User: The target is Cerebellin 11 from Otophysi, possibly just one domain of it: MLQTFHEDPKEPYQLVENGHPMSPLRKSMSKDLTESPNPKVAFTASMSATESTNRGRFSTENKLIFDKVLTNIGNAYDPITGVFTAPVKGVYYFRYSGSAFSSHDMGLSIFKGTTRFVSSYEYNSGERNDQMANGAVMELDVGEEVHMRLWIRSWIFVDRRYNYSTFTVLKIYHVSLLC
The starting design is a 94-residue minibinder: DEISEELKAQIRADIELLRENGVDKSSNESASIRLFKARKSLKELEEAGADDDVIAHAKDSVSRLEDPDISKSLAKNPEQARRAVAILEAVLAQ

Predicted complex (target, then binder):
Amino acid sequence: MLQTFHEDPKEPYQLVENGHPMSPLRKSMSKDLTESPNPKVAFTASMSATESTNRGRFSTENKLIFDKVLTNIGNAYDPITGVFTAPVKGVYYFRYSGSAFSSHDMGLSIFKGTTRFVSSYEYNSGERNDQMANGAVMELDVGEEVHMRLWIRSWIFVDRRYNYSTFTVLKIYHVSLLC
Amino acid sequence: DEISEELKAQIRADIELLRENGVDKSSNESASIRLFKARKSLKELEEAGADDDVIAHAKDSVSRLEDPDISKSLAKNPEQARRAVAILEAVLAQ
């Protein structure tokens, strides 16, 4: 099975880095940032580790915190708490991927608030190392929160260099075509 | 506010995974089939005299799949997968 593999994104993020600091009037980032009815929201993060390792197997269900931010347009994900908070009402696409050795169970869920929304589960079949992904489309009101959890007694592999375990959010701009 | 090329590549990979796993599959190989397979695997491991840790993990898998909250959240939905692919393709086309 061919896995899609991204380059190490160590430093790129890029568009923020156009380089020149804006005039310091810091732009008084006028409050439009928080009041705009249709801000762009696009986020991807992974998890950092000093050495590639399996995380788990915990005796309680654990919230996953994707602290290695690759892109965070709109600043709606808090990499300290692991919580995405919808900044405006809209339709959002959430996607995650996880990696685990075939000998390690991996159970992952996306939560909308306290409600388990979708899950994926790879249990020990003796087959091979696996990468799995799942996603959900959610309509969210302002302030609704989304996070991920690792199931009790399961594992997720955290790679030191490659971002195999990720969490991605996109606000969908033109969904009115389908609603 | 352009989506980075890294994110676009990831979106393309997600589209392929959704197509492979959801769009073209008959929908419900489903919580009951997963549970049946997990129970069968546990029985085979017990009959083979597998180590206690291996059996404990297999029992955990059965127990998880017996949980209705878990089972409901594992259900695949081909229509939802097709919609997700369409939405992601529209994002890439911007």
């Amino acid at each position: 099975m061919l896995q899609t593999f991204h380059e190490d994104p160590k430093e790129p993020y890029q568009l923020v880095e156009n380089g020149h600091p804006m005039s310091p009037l810091r732009k008084s980032m006028s409050k439009d940032l928080t009041e705009s009815p249709n801000p762009k929201v696009a986020f991807t993060a992974s998890m950092s580790a000093t050495e590639s390792t399996n995380r788990g197997r915990f005796s309680t269900e654990n919230k996953l915190i994707f602290d290695k931010v690759l892109t965070n347009i709109g600043n709606a994900y808090d990499p300290i708490t692991g919580v995405f908070t919808a900044p405006v009402k809209g339709v959002y696409y959430f996607r995650y991927s996880g990696s685990a050795f075939s000998s390690h169970d991996m159970g992952l869920s996306i939560f909308k608030g306290t409600t388990r929304f979708v899950s994926s589960y790879e249990y020990n079949s003796g087959e091979r190392n696996d990468q799995m992904a799942n996603g959900a489309v959610m309509e969210l009101d302002v302030g609704e929160e989304v996070h991920m959890r690792l199931w009790i007694r399961s594992w997720i592999f955290v790679d030191r260099r490659y971002n195999y375990s990720t969490f991605t959010v996109l606000k969908i701009y033109h969904v009115s075509l389908l609603c | 506010d352009e989506i980075s090329e890294e994110l676009k590549a990831q979106i393309r990979a997600d589209i392929e995974l959704l197509r492979e796993n959801g769009v073209d599959k008959s929908s419900n190989e489903s919580a009951s089939i997963r549970l049946f397979k997990a129970r069968k695997s546990l029985k085979e491991l017990e009959e083979a005299g597998a180590d206690d840790d291996v059996i404990a993990h297999a029992k955990d898998s059965v127990s998880r799949l017996e949980d209705p909250d878990i089972s409901k959240s594992l259900a695949k939905n081909p229509e939802q997968a097709r919609r997700a692919v369409a939405i992601l393709e529209a994002v890439l086309a911007q």
How does it sit?

Model: It lays helices across a largely beta-stranded surface. All structures and changes in binding here are computed from modelled interfaces, not measured.

Binder helices 1 and 5 rest against target Y93, V137, L170 and I172, and binder D14 forms a salt bridge with target R95. Helices 3 and 4 cover the target's stretch from R116 to Y121 and its nearby D105, W151 and R153.

User: What does Q10Y do, in helix 1?

Model: The design is about as likely to bind as before, by the model. Binder Q10 only grazes the target, while the tyrosine lies against target R95. The pose shifts, and binder R64 gains target I152 but loses packing on Y121 and R153, so gains and losses may cancel. Q10 stays.

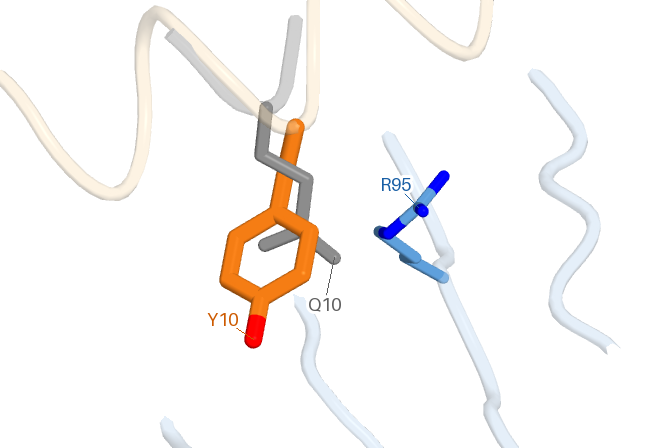
Q10Y near target R95, with the old binder laid onto the new pose, the old side chain gray, the new one orange and target residues blue. Throughout, dashed lines are the polar contacts of just the one model drawn; the discussion ignores those that don't recur across predictions.

User: And D1E, at the binder's tip?

Model: The predicted chance of binding hardly moves. Both acids just brush target K40, and the longer glutamate also skims target I73. The pose moves and binder I87 loses target V137, but the swap adds no firm contact and is not kept.

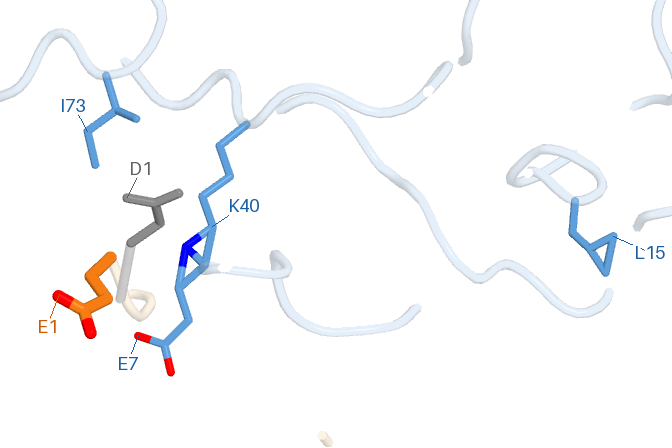
D1E with target K40 and I73.

User: What about R64K in helix 3?

Model: The model makes this version more likely to bind. Binder R64 forms a salt bridge with target D105, packs against Y121, W151 and R153, and hydrogen-bonds to Y121 and the backbones of I152 and R153. In a shifted pose, lysine keeps the bridge, the packing and the R153 bond but drops the other two bonds.

The contacts alone don't explain the gain, though a slimmer positive side chain may fit more easily. R64K enters the working design.

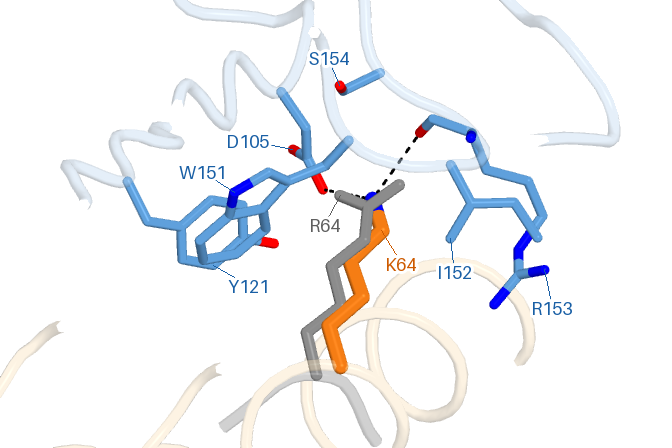
R64K among target D105, Y121, W151 and R153.

User: How does S26R fare, in the loop after helix 1?

Model: Binding is no more or less likely, by the model. The serine has no stable contact, and arginine only skims target Y121, E122 and Y123, without a salt bridge to the glutamate. Binder A90 meets target L177 as the pose adjusts, to no evident benefit. S26 remains.

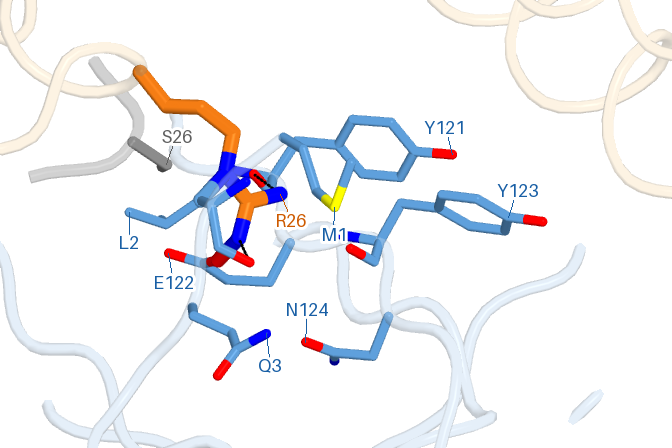
S26R near target Y121, E122 and Y123.

User: What happens with I70F in helix 4?

Model: The design becomes far less likely to bind, by the model. Binder I70 nestles against target R116 and W151. With phenylalanine there is no reliable pose to inspect, but a plausible reading is that the rigid ring is too bulky for that space. The swap is dropped.

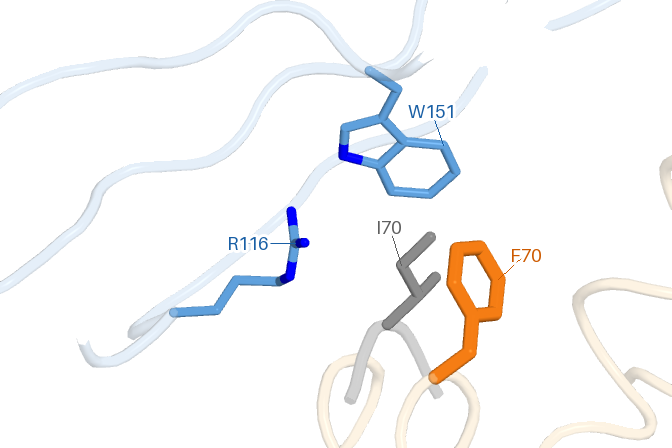
I70F beside target R116 and W151, with the variant laid onto the earlier pose.

User: And L65D, in helix 3?

Model: The model rates it much less likely to bind. Binder L65 lies against the ring of target Y121, and the aspartate variant has no trustworthy placement. A short, charged side chain probably sacrifices that hydrophobic contact and is costly to shield from water. L65 is retained.

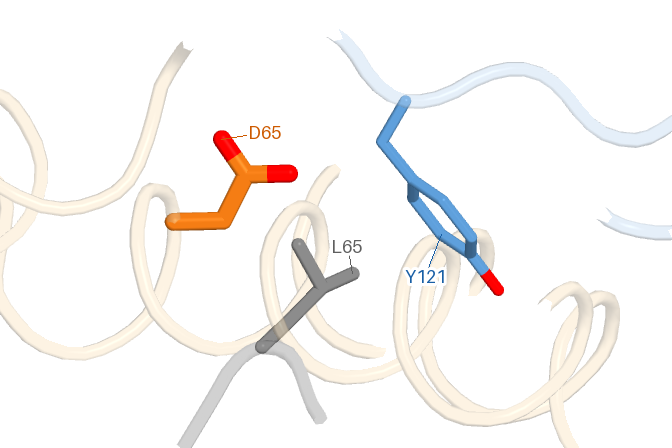
L65D next to target Y121, with the variant laid onto the earlier pose.

User: What does D60I do in the same helix?

Model: It leaves the design less likely to bind, by the model. In the working design, binder D60 forms salt bridges with target R57 and R153, although it also sits near the like-charged target D105. Isoleucine keeps only the packing on R153.

The shifted pose gives binder K64 hydrogen bonds to target S154 and the I152 backbone, but these apparently don't repay the lost charge pairs. D60 stays.

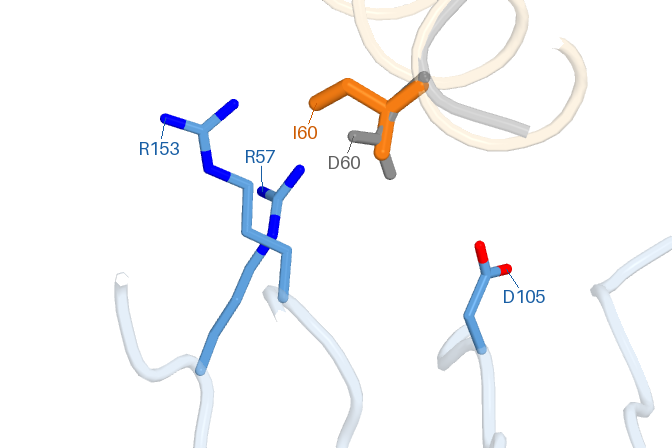
D60I with target R57, D105 and R153.

User: How about L88I in helix 5?

Model: Binding is less likely, by the model. Binder L88 rests on target Y93, whereas isoleucine meets target V137 and I172 in an altered pose. The two side chains are the same size, but isoleucine branches nearer the backbone, which may suit both the helix and the Y93 contact less well. The working design keeps leucine.

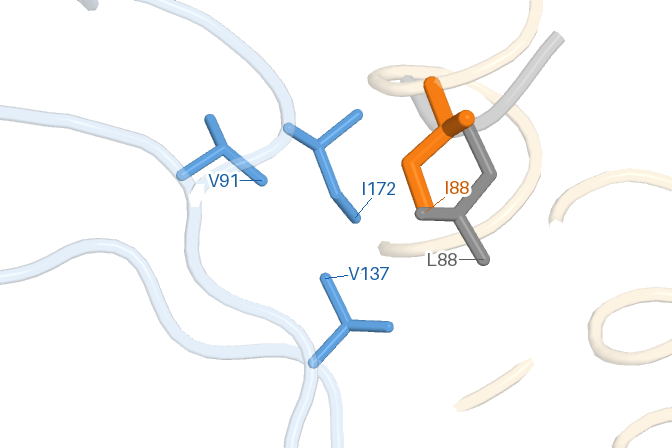
L88I near target V137 and I172, with the old binder laid onto the new pose.

User: What comes of I11E in helix 1?

Model: The model finds the variant far less likely to bind. Binder I11 only lightly touches target Y93 and L170 at this stage, yet glutamate leaves no dependable pose. Such light contact doesn't explain so large a loss. The charge may be unwelcome beside that hydrophobic patch, or may disturb the binder's own packing. The swap is discarded.

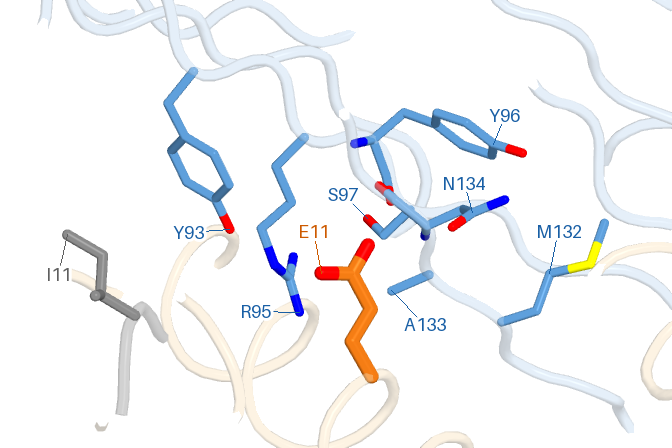
I11E near target Y93 and R95, with the variant laid onto the earlier pose.

User: And D69L in helix 4?

Model: This step makes binding less likely, by the model. Binder D69 packs against target R116 and forms a salt bridge with it, while leucine scarcely reaches it. As the pose shifts, binder K64 bonds to the target's I152 backbone and binder V91 meets target L170, but the lost bridge seems to matter more. D69 is kept.

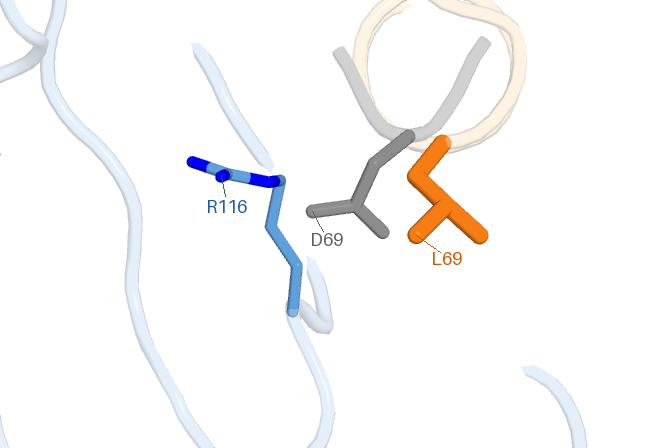
D69L beside target R116.

User: What does S61A do in helix 3?

Model: The design is far more likely to bind, by the model. Binder S61 hydrogen-bonds to target Y121, whereas alanine packs against both Y121 and Y123. A small nonpolar group probably suits those rings better than a hydroxyl, and alanine also favors a helix.

The pose resettles too. Binder K64 and N77 gain bonds to the target backbone at I152 and S119 respectively, and binder Q80 meets target F117, while binder H57 loses target D105. The working design now carries R64K+S61A.

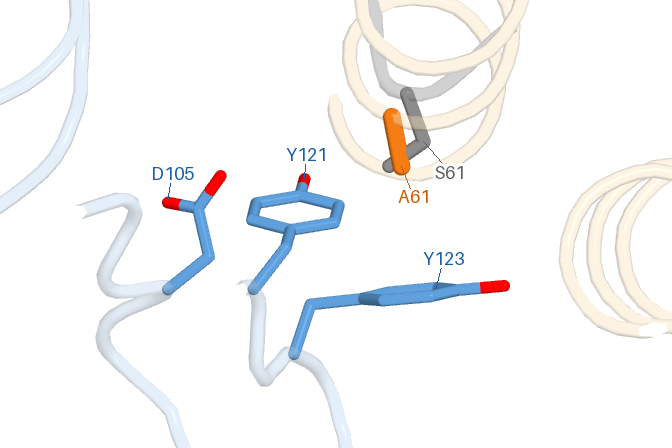
S61A with target D105, Y121 and Y123.

User: What about R34Q in helix 2?

Model: By the model, it is more likely to bind. Binder R34 hydrogen-bonds to the backbone of target Y121. With glutamine, the position instead bonds through its own backbone to target Y123.

Elsewhere, binder L18 gains packing on target A133, and binder N21 meets target Q131 and makes a backbone-to-backbone bond with A133, while binder Q80 leaves target F117. Since the new bond at position 34 doesn't use the side chain, the benefit may come from the shorter, neutral residue letting helix 1 settle. The swap is carried forward.

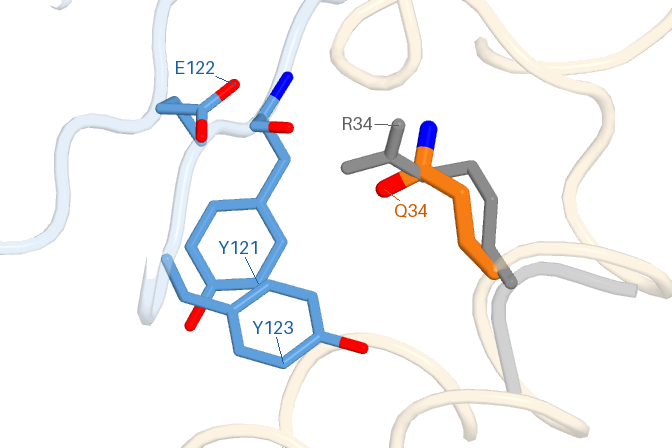
R34Q alongside target Y121, E122 and Y123.

User: How does L7M do in helix 1?

Model: It is about equally likely to bind, by the model. Binder L7 touches target A42 and L170, and methionine keeps only A42. This spot seems to tolerate either hydrophobic side chain, and the working design keeps L7.

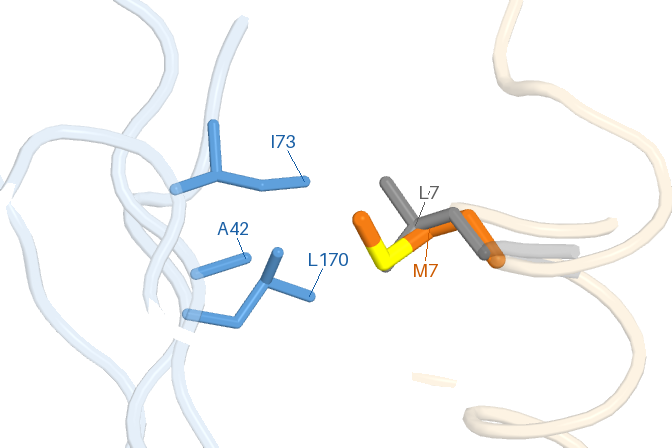
L7M near target A42 and L170.

User: What happens with K64V?

Model: The model makes the design much less likely to bind. Binder K64 bridges to target D105, packs against Y121, W151, I152 and R153, and bonds to the backbones of I152 and R153. Valine retains only W151.

The backbone pairings of binder N21 with target A133 and binder S27 with target Y121 also disappear, with only some new packing in return. Valine presumably lacks the reach and charge this site favors, so K64 stays.

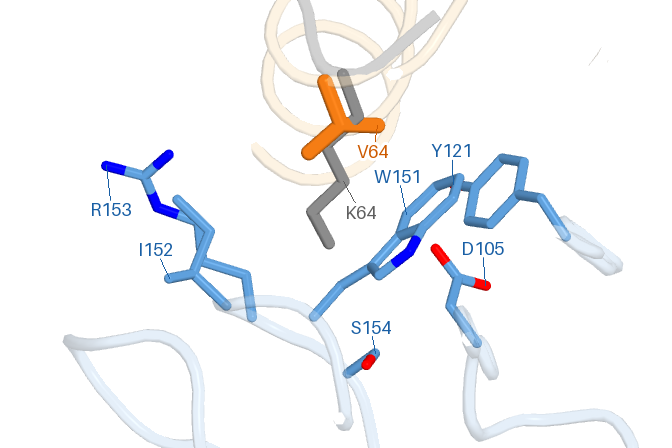
K64V among target D105, Y121, W151 and R153.

User: And K64A?

Model: It is less likely to bind than the working design, by the model, though the drop is smaller than with valine. Alanine also touches only target W151, losing the salt bridge, and the same backbone pairings vanish. The contacts don't clearly separate the two swaps, but valine's poorer fit to a helix may add to its cost. Lysine is retained.

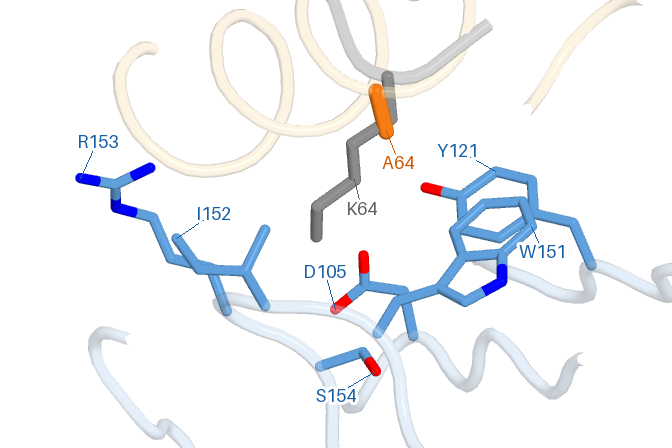
K64A among target D105, Y121, W151 and R153.

User: Which design comes out best overall?

Model: The one with R34Q+S61A+R64K, which has a confidently predicted interface and is far more likely to bind than the start, by the model.
Its sequence is: DEISEELKAQIRADIELLRENGVDKSSNESASIQLFKARKSLKELEEAGADDDVIAHAKDAVSKLEDPDISKSLAKNPEQARRAVAILEAVLAQ

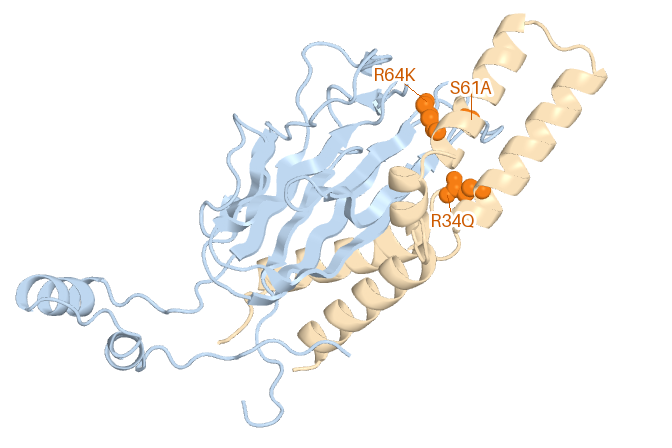
The final complex, with the target pale blue, the binder pale orange and the side chains that differ from the start as orange spheres.

User: So what does this target want from a binder?

Model: The predictions favor nonpolar packing around target Y121, Y123 and W151, with alanine at binder position 61, leucine at 65 and isoleucine at 70. Around that patch they favor matched charges: lysine at binder 64 for target D105, aspartate at 60 for target R57 and R153, and aspartate at 69 for target R116.

Near target Y93 and L170, they prefer binder L88 and I11, and glutamine does better than arginine at binder 34. The swaps tried at binder 1, 7, 10 and 26 make little predicted difference.

The changes to avoid, by the model, are acids at binder 11 or 65, a bulky ring at 70, isoleucine at 88, short uncharged side chains at 64, and hydrophobic replacements for the aspartates at 60 and 69.